# Shaping a nanobody against a ParE-like toxin domain

The target is a ParE-like toxin domain-containing protein from Dehalococcoidia bacterium.

Target sequence: MKSRTEARFWRAVDRLTPEVRRRAGIAFRQFSEDPSTRSLEFKKVGEPSLCSVRVTDAVRALGYLEGDTITWFWIGLHDEYIRRIRTS

Starting nanobody, numbered sequentially rather than by an antibody scheme: QVQLVETGGGLVQPGGSLRLSCAASGFTPIFALIGWARQVPGKGLEWVSYINNDGGTNYQDSVKGRFTISRDNAKSTVYLQMNSLKPEDTAVYYCATAGLDIDTGTFKKSWGQGTQVTVSS

The two are predicted to dock like this:
């Protein structure tokens, strides 16, 4: 599985605390090695293509999966994640 | 260490063209973007155009059809061909990267020194 990112994803990364940003790096390295890693909880959460991964208990990331490529566009707090998956 | 060196800025009349070049070295992150951001006077820094590590491109709406980003992997160089330039394109243009550094497991952003583009009659 290939990963892409959008500029808005990196803007969202900039808003994370240094500790959460470090945890996100670990999570995305794990994802690059094995997307099925249980702690990532990689799953479809909205439209047939909207997927999420778990970074921490409080932090999720969102991407669109098309074919073998996921495009990450957002990372942030769980409350905002819930709102985003309800409106997609 | 990622090093980014920009060239190709200058003064040009409206409707003119410039080609920016960015020589990149030490760039090995995964989930990487490389491309161009600009600092417009009185505004914040904004992404103009970028290439993902699989070659996918993206453009800011205001430059679509006028700017073309390309990469020469053999030379580790990224180019921005800017056509039909307008006064509002006047800015300092930075070559920039964002990605995951696999050696440290951290997200990293790197910037060049910037090159001035001035579009003025």
């Amino acid at each position: 599985m290939k990963s892409r990112t959008e500029a808005r994803f990196w803007r969202a990364v900039d808003r994370l605390t240094p500790e959460v940003r470090r945890r996100a790096g670990i999570a995305f390295r794990q994802f690059s090695e094995d997307p099925s890693t249980r702690s990532l909880e990689f799953k479809k959460v909205g439209e047939p293509s909207l997927c999420s991964v778990r970074v921490t208990d409080a932090v999720r990331a969102l991407g669109y999966l098309e074919g073998d490529t996921i495009t990450w566009f957002w990372i942030g707090l769980h409350d905002e994640y819930i709102r985003r998956i309800r409106t997609s | 260490q990622v090093q980014l060196v920009e060239t190709g800025g200058g003064l040009v009349q409206p409707g003119g063209s410039l080609r920016l070049s960015c020589a990149a070295s030490g760039f090995t992150p995964i989930f990487a973007l490389i491309g161009w951001a600009r600092q417009v006077p009185g505004k914040g820094l904004e992404w103009v155009s970028y290439i993902n590590n699989d070659g996918g491109t993206n453009y800011q709406d205001s430059v679509k059809g006028r700017f073309t980003i390309s990469r020469d992997n053999a030379k580790s160089t990224v180019y921005l061909q800017m056509n039909s330039l307008k006064p509002e394109d006047t800015a300092v243009y930075y070559c920039a990267t964002a990605g995951l550094d696999i050696d440290t497991g951290t997200f990293k952003k790197s910037w060049g020194q910037g090159t001035q583009v001035t579009v003025s009659s």

All structures and binding outcomes here are computed, not measured.

## CDR1 and CDR3 around target W10 and F28

Q: What does F31Y/L33Y/G99S do to the starting nanobody?

A: Predicted binding is greatly reduced, so the starting design remains the template, the best design so far. There, binder F31 lies against target S3, F28 and S32, while binder L33 meets target W10 and G99 grazes it. Each change adds a hydroxyl, but the variant cannot be placed reliably, leaving the cause unclear.

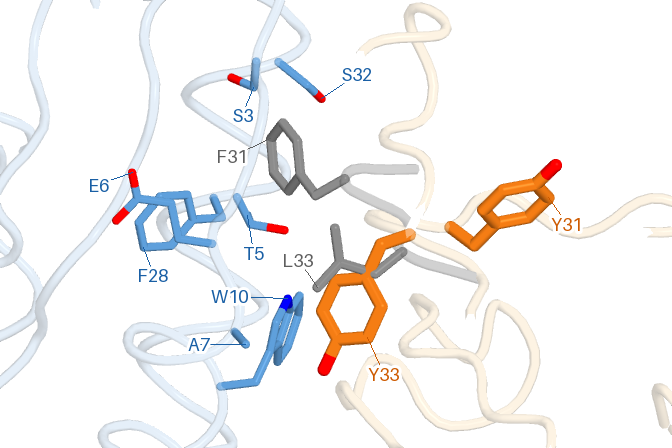
F31Y and L33Y overlaid on the template's pose near target S3, W10, F28 and S32, with old side chains gray, new ones orange and target residues blue. These views use one predicted model apiece and draw its polar contacts as dashes; some don't hold up in repeat predictions, and the text doesn't count them.

Q: How does A32L/I102R fare?

A: Predicted binding is improved, and this becomes the template. Binder position 32 has no stable contact before or after. Position 102 keeps its hydrogen bond to target R29, made through the binder's backbone. Binder I30 gains contact with target R29 and binder F31 leaves target S32, but these shifts do not clearly explain the gain.

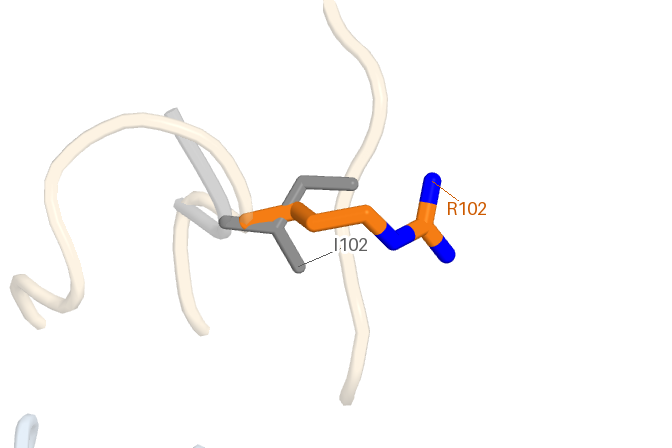
I102R, with no target residue near enough to draw.

Q: What follows from N58D/A98M/L100Q?

A: The combination is computed to be favorable and is carried forward. Binder A98 touched only target W10, whereas the longer, flexible methionine also reaches V13 and D14. Binder Q100 trades leucine's packing on target G25, F28 and R29 for a hydrogen bond to the G25 backbone. Binder position 58 stays out of steady contact. Better filling beside W10 may help, but the pose also shifts, and no single change can be credited.

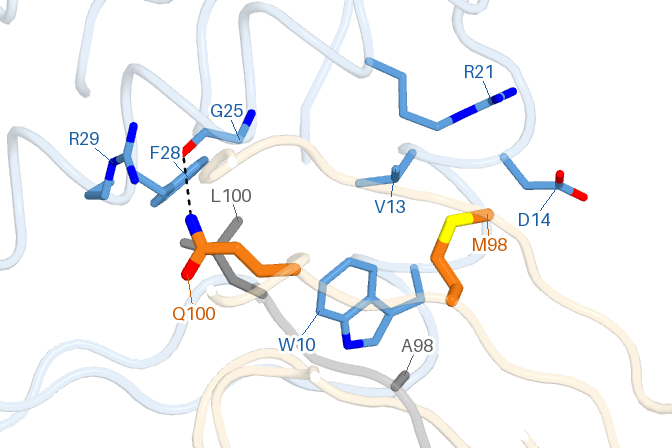
L100Q and A98M with target W10, V13, D14, G25, F28 and R29.

Q: What is the effect of I30S/G99S?

A: Predicted binding is reduced, and the template stays. Binder I30 rested on target S3 and binder G99 brushed target W10, but neither serine holds a contact. As the pose moves, binder F31 leaves target S3, T5 and W10. New packing by binder L32 on target W10 and F28 apparently does not compensate.

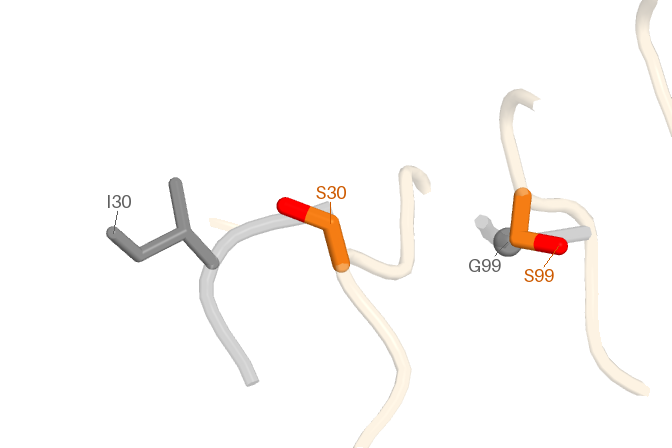
I30S and G99S, with the old binder overlaid on the new pose and no target residue within drawing range.

## CDR2 and CDR3 along the target's helices

Q: How does the template respond to L32P/N52K/M98F?

A: The result is computed to be strongly unfavorable and is dropped. In the template, binder N52 hydrogen-bonds to target T5, and binder M98 lies along target W10, V13 and D14. Lysine lacks asparagine's amide, phenylalanine is stiffer than methionine, and proline constrains CDR1. Without a dependable pose, any of these could be responsible.

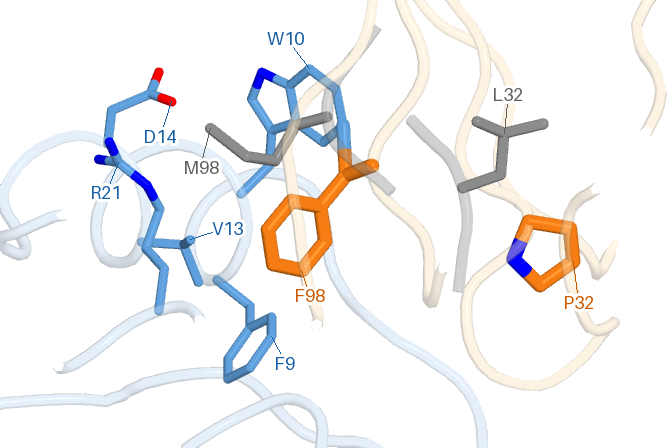
M98F and L32P with target F9, W10, V13, D14 and R21.

Q: What about Y50V/N52S/M98F?

A: Predicted binding is sharply reduced, so the template holds. Valine cannot make binder Y50's hydrogen bond to target R11, and serine at binder 52 may fall short of target T5. M98F is shared with the previous trial, suggesting that a ring fits poorly there, but it is never tested alone and this pose is also uncertain.

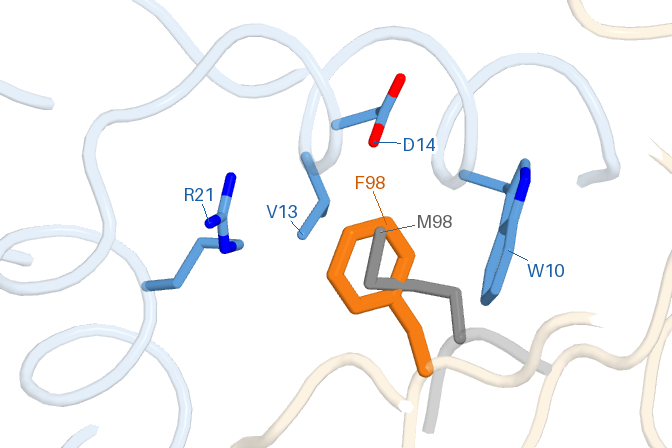
M98F beside target W10, V13, D14 and R21.

Q: What does T104N/T106D/F107L do in CDR3?

A: It is computed to be very unfavorable and is not kept. Binder position 104 loses its backbone hydrogen bond to target R29, and binder 106 comes away from target R22 and I26. Binder L107 still touches target F9, W10, V13 and F28 but misses R21, A24 and G25, which phenylalanine reached. The loop probably covers too little of this helix.

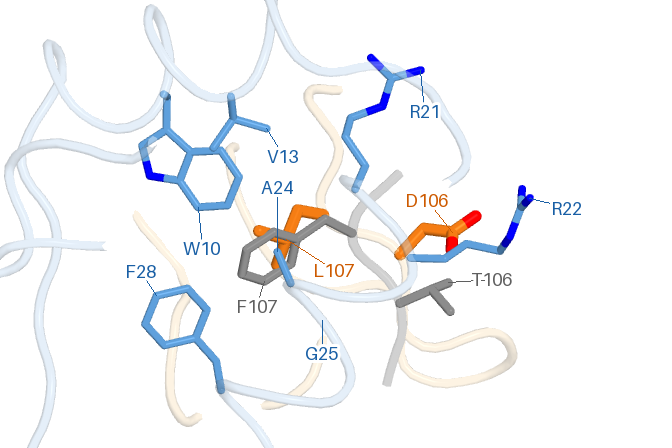
F107L and T106D with target W10, V13, R21, R22, A24, G25 and F28.

Q: How does F31I/Y50G/D54A compare with the template?

A: Predicted binding is much reduced, and the changes are discarded. Binder F31 covered target S3, T5, W10 and F28, while binder Y50 touched target A7 and bonded to R11. Neither replacement keeps a stable contact. Binder A54 picks up target R4, seemingly a poor return for two aromatic rings.

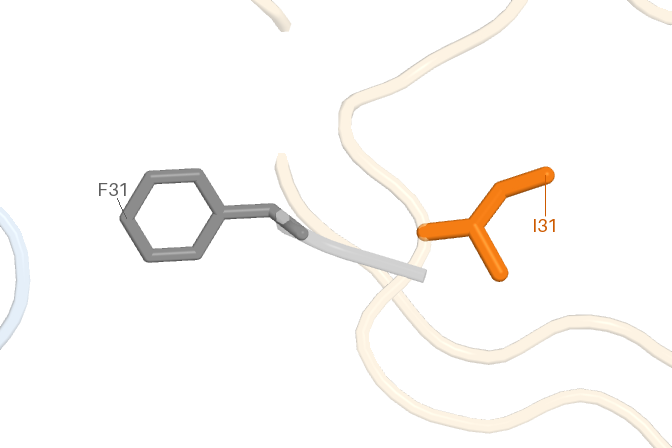
F31I, with the old binder overlaid on the new pose and no target residue close enough to show.

## Around target W10, R11 and D14

Q: What comes of Y50W/G99S/K109R?

A: This set is computed to be highly unfavorable, leaving the template in place. Binder W50 still meets target A7 but lacks tyrosine's hydrogen bond to R11. Binder R109 preserves the salt bridge to target D14 yet loses lysine's packing on D14 and R21, and binder S99 holds no contact. Keeping a ring or a charge may not suffice when its shape changes.

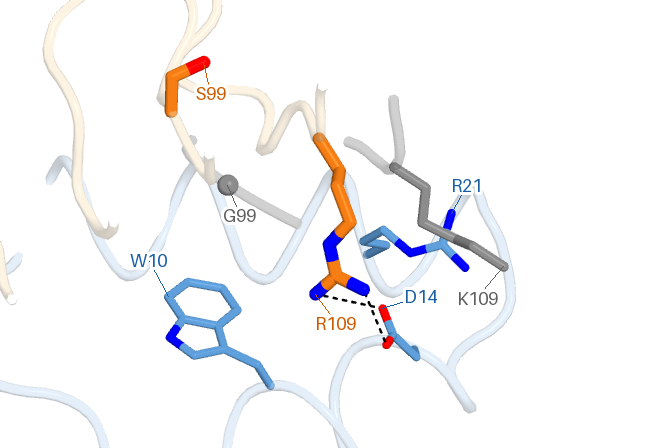
K109R and G99S with target W10, D14 and R21.

Q: What happens with L33Y/N52L/G99S?

A: Predicted binding is improved, making this the new template. Binder Y33 keeps leucine's contact with target W10 and adds a hydrogen bond to D14. Binder L52 gives up hydrogen bonding to target T5 and lies against E6 and A7, while binder S99 has no lasting contact. Binder L32 and Y50 settle onto target W10 as binder I30 and F31 leave target S3.

Closer engagement of W10 and D14 plausibly explains the gain. L33Y and G99S also appeared in the first trial, so their effect may depend on the accompanying residues.

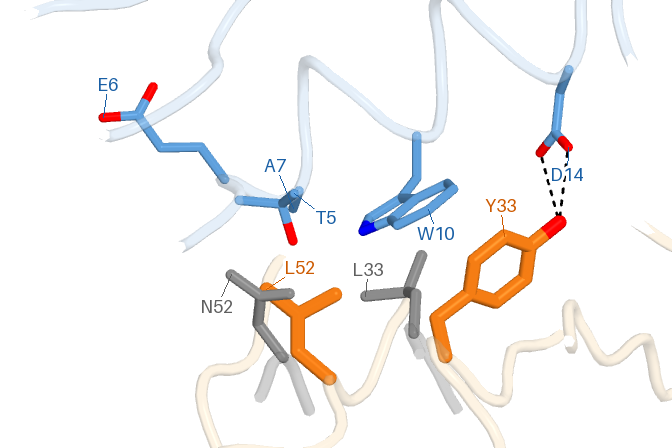
N52L and L33Y with target T5, E6, A7, W10 and D14.

## The target helix from R21 to R29 and its neighbors

Q: Where does L32G/F107I lead?

A: Predicted binding is greatly reduced, and the template is retained. Binder L32 and F107 both touch target W10, and the phenylalanine also spans target R21, A24, G25 and F28. Smaller residues might leave this patch underfilled, though no trustworthy pose confirms it.

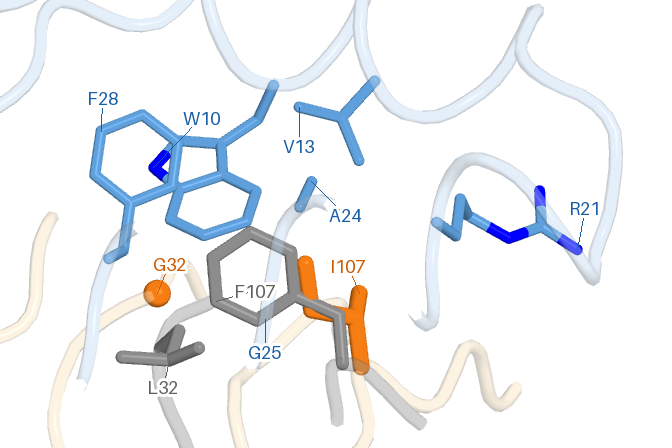
F107I and L32G with target W10, V13, R21, A24, G25 and F28.

Q: What is the outcome of Y50R/T106W/F107V?

A: It is computed to be strongly unfavorable and is set aside. Binder Y50 now rests on target W10 and R11 and hydrogen-bonds to D14, so an arginine there might be repelled by R11. Tryptophan could crowd binder T106's site on target R22 and I26, while valine removes the binder's ring at 107. These remain guesses, since the variant has no reliable placement.

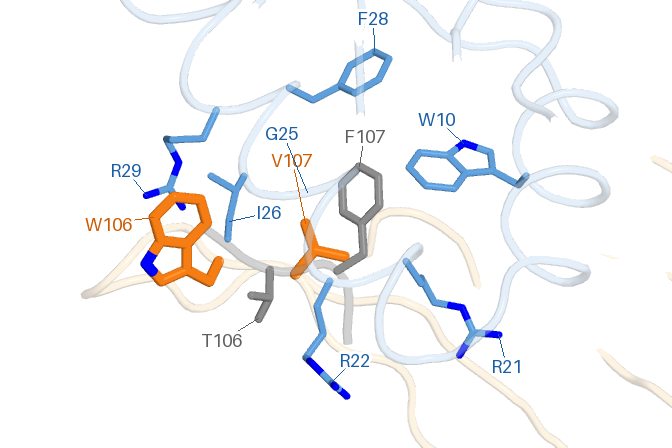
F107V and T106W overlaid on the template's pose near target W10, R21, R22, I26 and F28.

Q: How does D58N/Q100L fare?

A: Predicted binding is reduced by a wide margin, so D58 and Q100 stay. Binder D58, initially without a partner, touches target A7 and forms a salt bridge with R11 in this template. Neutral asparagine cannot make that bridge, nor can a leucine side chain replace binder Q100's hydrogen bond to the target G25 backbone. The pose is uncertain, and either loss could matter.

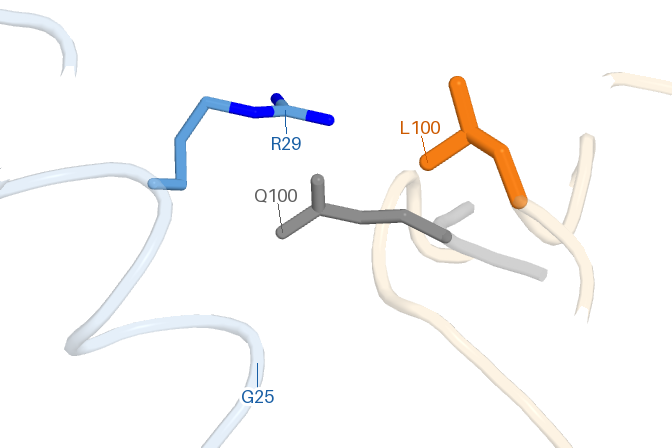
Q100L overlaid on the template's pose beside target G25 and R29.

## Binder position 33 and the CDR3 loop

Q: What does Y33L/K109D do?

A: The pair is computed to be very unfavorable and is not adopted. In the template, target D14 accepts a hydrogen bond from binder Y33 and pairs with binder K109. Leucine removes the donor, and aspartate would face D14 with a like charge. This is a reasonable inference, but there is no dependable pose to check it against.

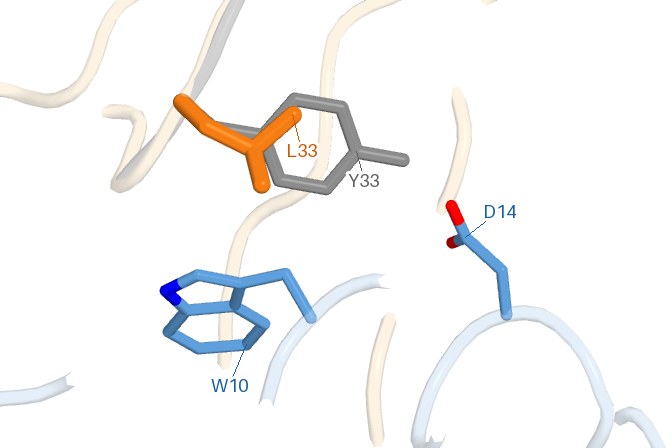
Y33L overlaid on the template's pose beside target W10 and D14.

Q: What results from Y33K/T106Y/F107Y?

A: Predicted binding is sharply reduced, and the template stands. Binder K33 keeps target W10 and even forms a salt bridge with D14, while binder Y106 retains target R22 and I26. However, binder Y107 loses target F28, binder Y50 stops packing on target W10 and R11, and binder K109 approaches the similarly charged target R21. These costs seem to outweigh the new bridge.

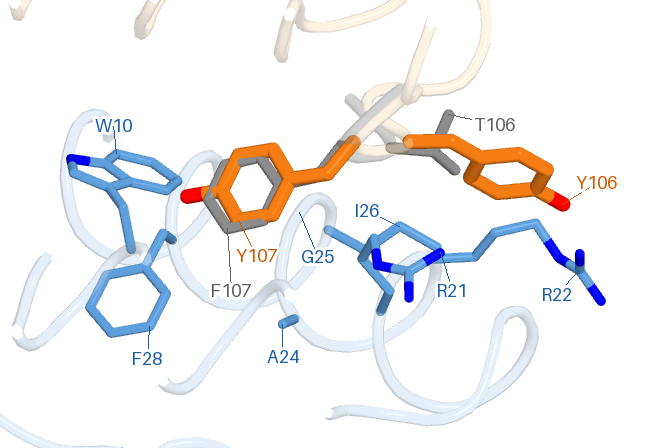
F107Y and T106Y with target W10, R21, R22, I26 and F28.

Q: How does Y33L/R102E compare?

A: It is computed to be far less favorable, and neither change is kept. Binder E102 preserves the backbone hydrogen bond to target R29. Binder L33 still touches target W10 but cannot bond to D14, and binder Y50 also loses its W10 packing and D14 bond. This suggests that Y33 supports a wider network, although R102E may contribute to the loss.

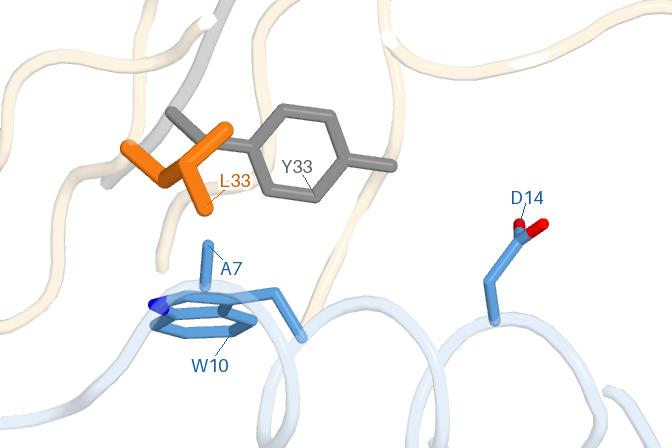
Y33L with target A7, W10 and D14.

## What this target wants from a binder

The best design carries A32L/L33Y/N52L/N58D/A98M/G99S/L100Q/I102R. Its predicted binding is greatly improved over the start, and its interface is modelled with confidence.

Final sequence: QVQLVETGGGLVQPGGSLRLSCAASGFTPIFLYIGWARQVPGKGLEWVSYILNDGGTDYQDSVKGRFTISRDNAKSTVYLQMNSLKPEDTAVYYCATMSQDRDTGTFKKSWGQGTQVTVSS

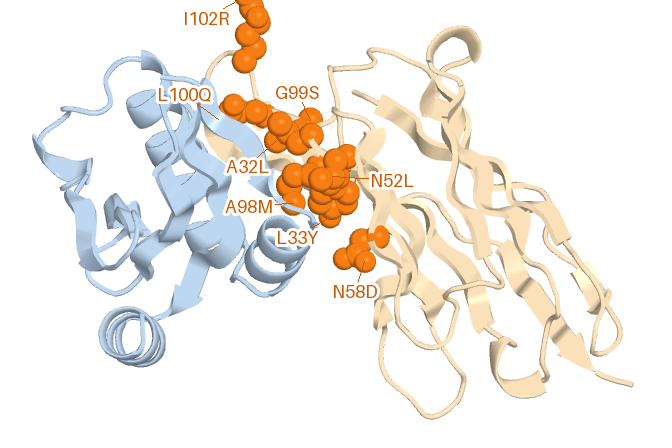
The final complex, with the target pale blue, the binder pale orange and side chains that differ from the start as orange spheres.

The predictions favor hydrophobic and aromatic cover for target W10, supplied by binder L32, Y33, Y50, M98 and F107. Beside it, they favor matched polar groups: binder tyrosines at 33 and 50 and lysine at 109 for target D14, and binder aspartate at 58 for target R11. Binder W47 adds packing on target R11, and binder L52 on target E6 and A7.

Along the target helix from R21 to R29, the favored CDR3 has a broad nonpolar ring at 107, a compact threonine at 106 and a hydrogen-bonding glutamine at 100. Its backbone bonds to target R29 from positions 101 and 102, and to target I26 from 105.

The predictions argue against shrinking or hydroxylating binder F107, replacing Y50, removing Y33 once its network has formed, putting phenylalanine at 98 or reversing the charge at 109. Because every trial combines changes, these preferences are inferences, and they may hold only alongside the same neighbors.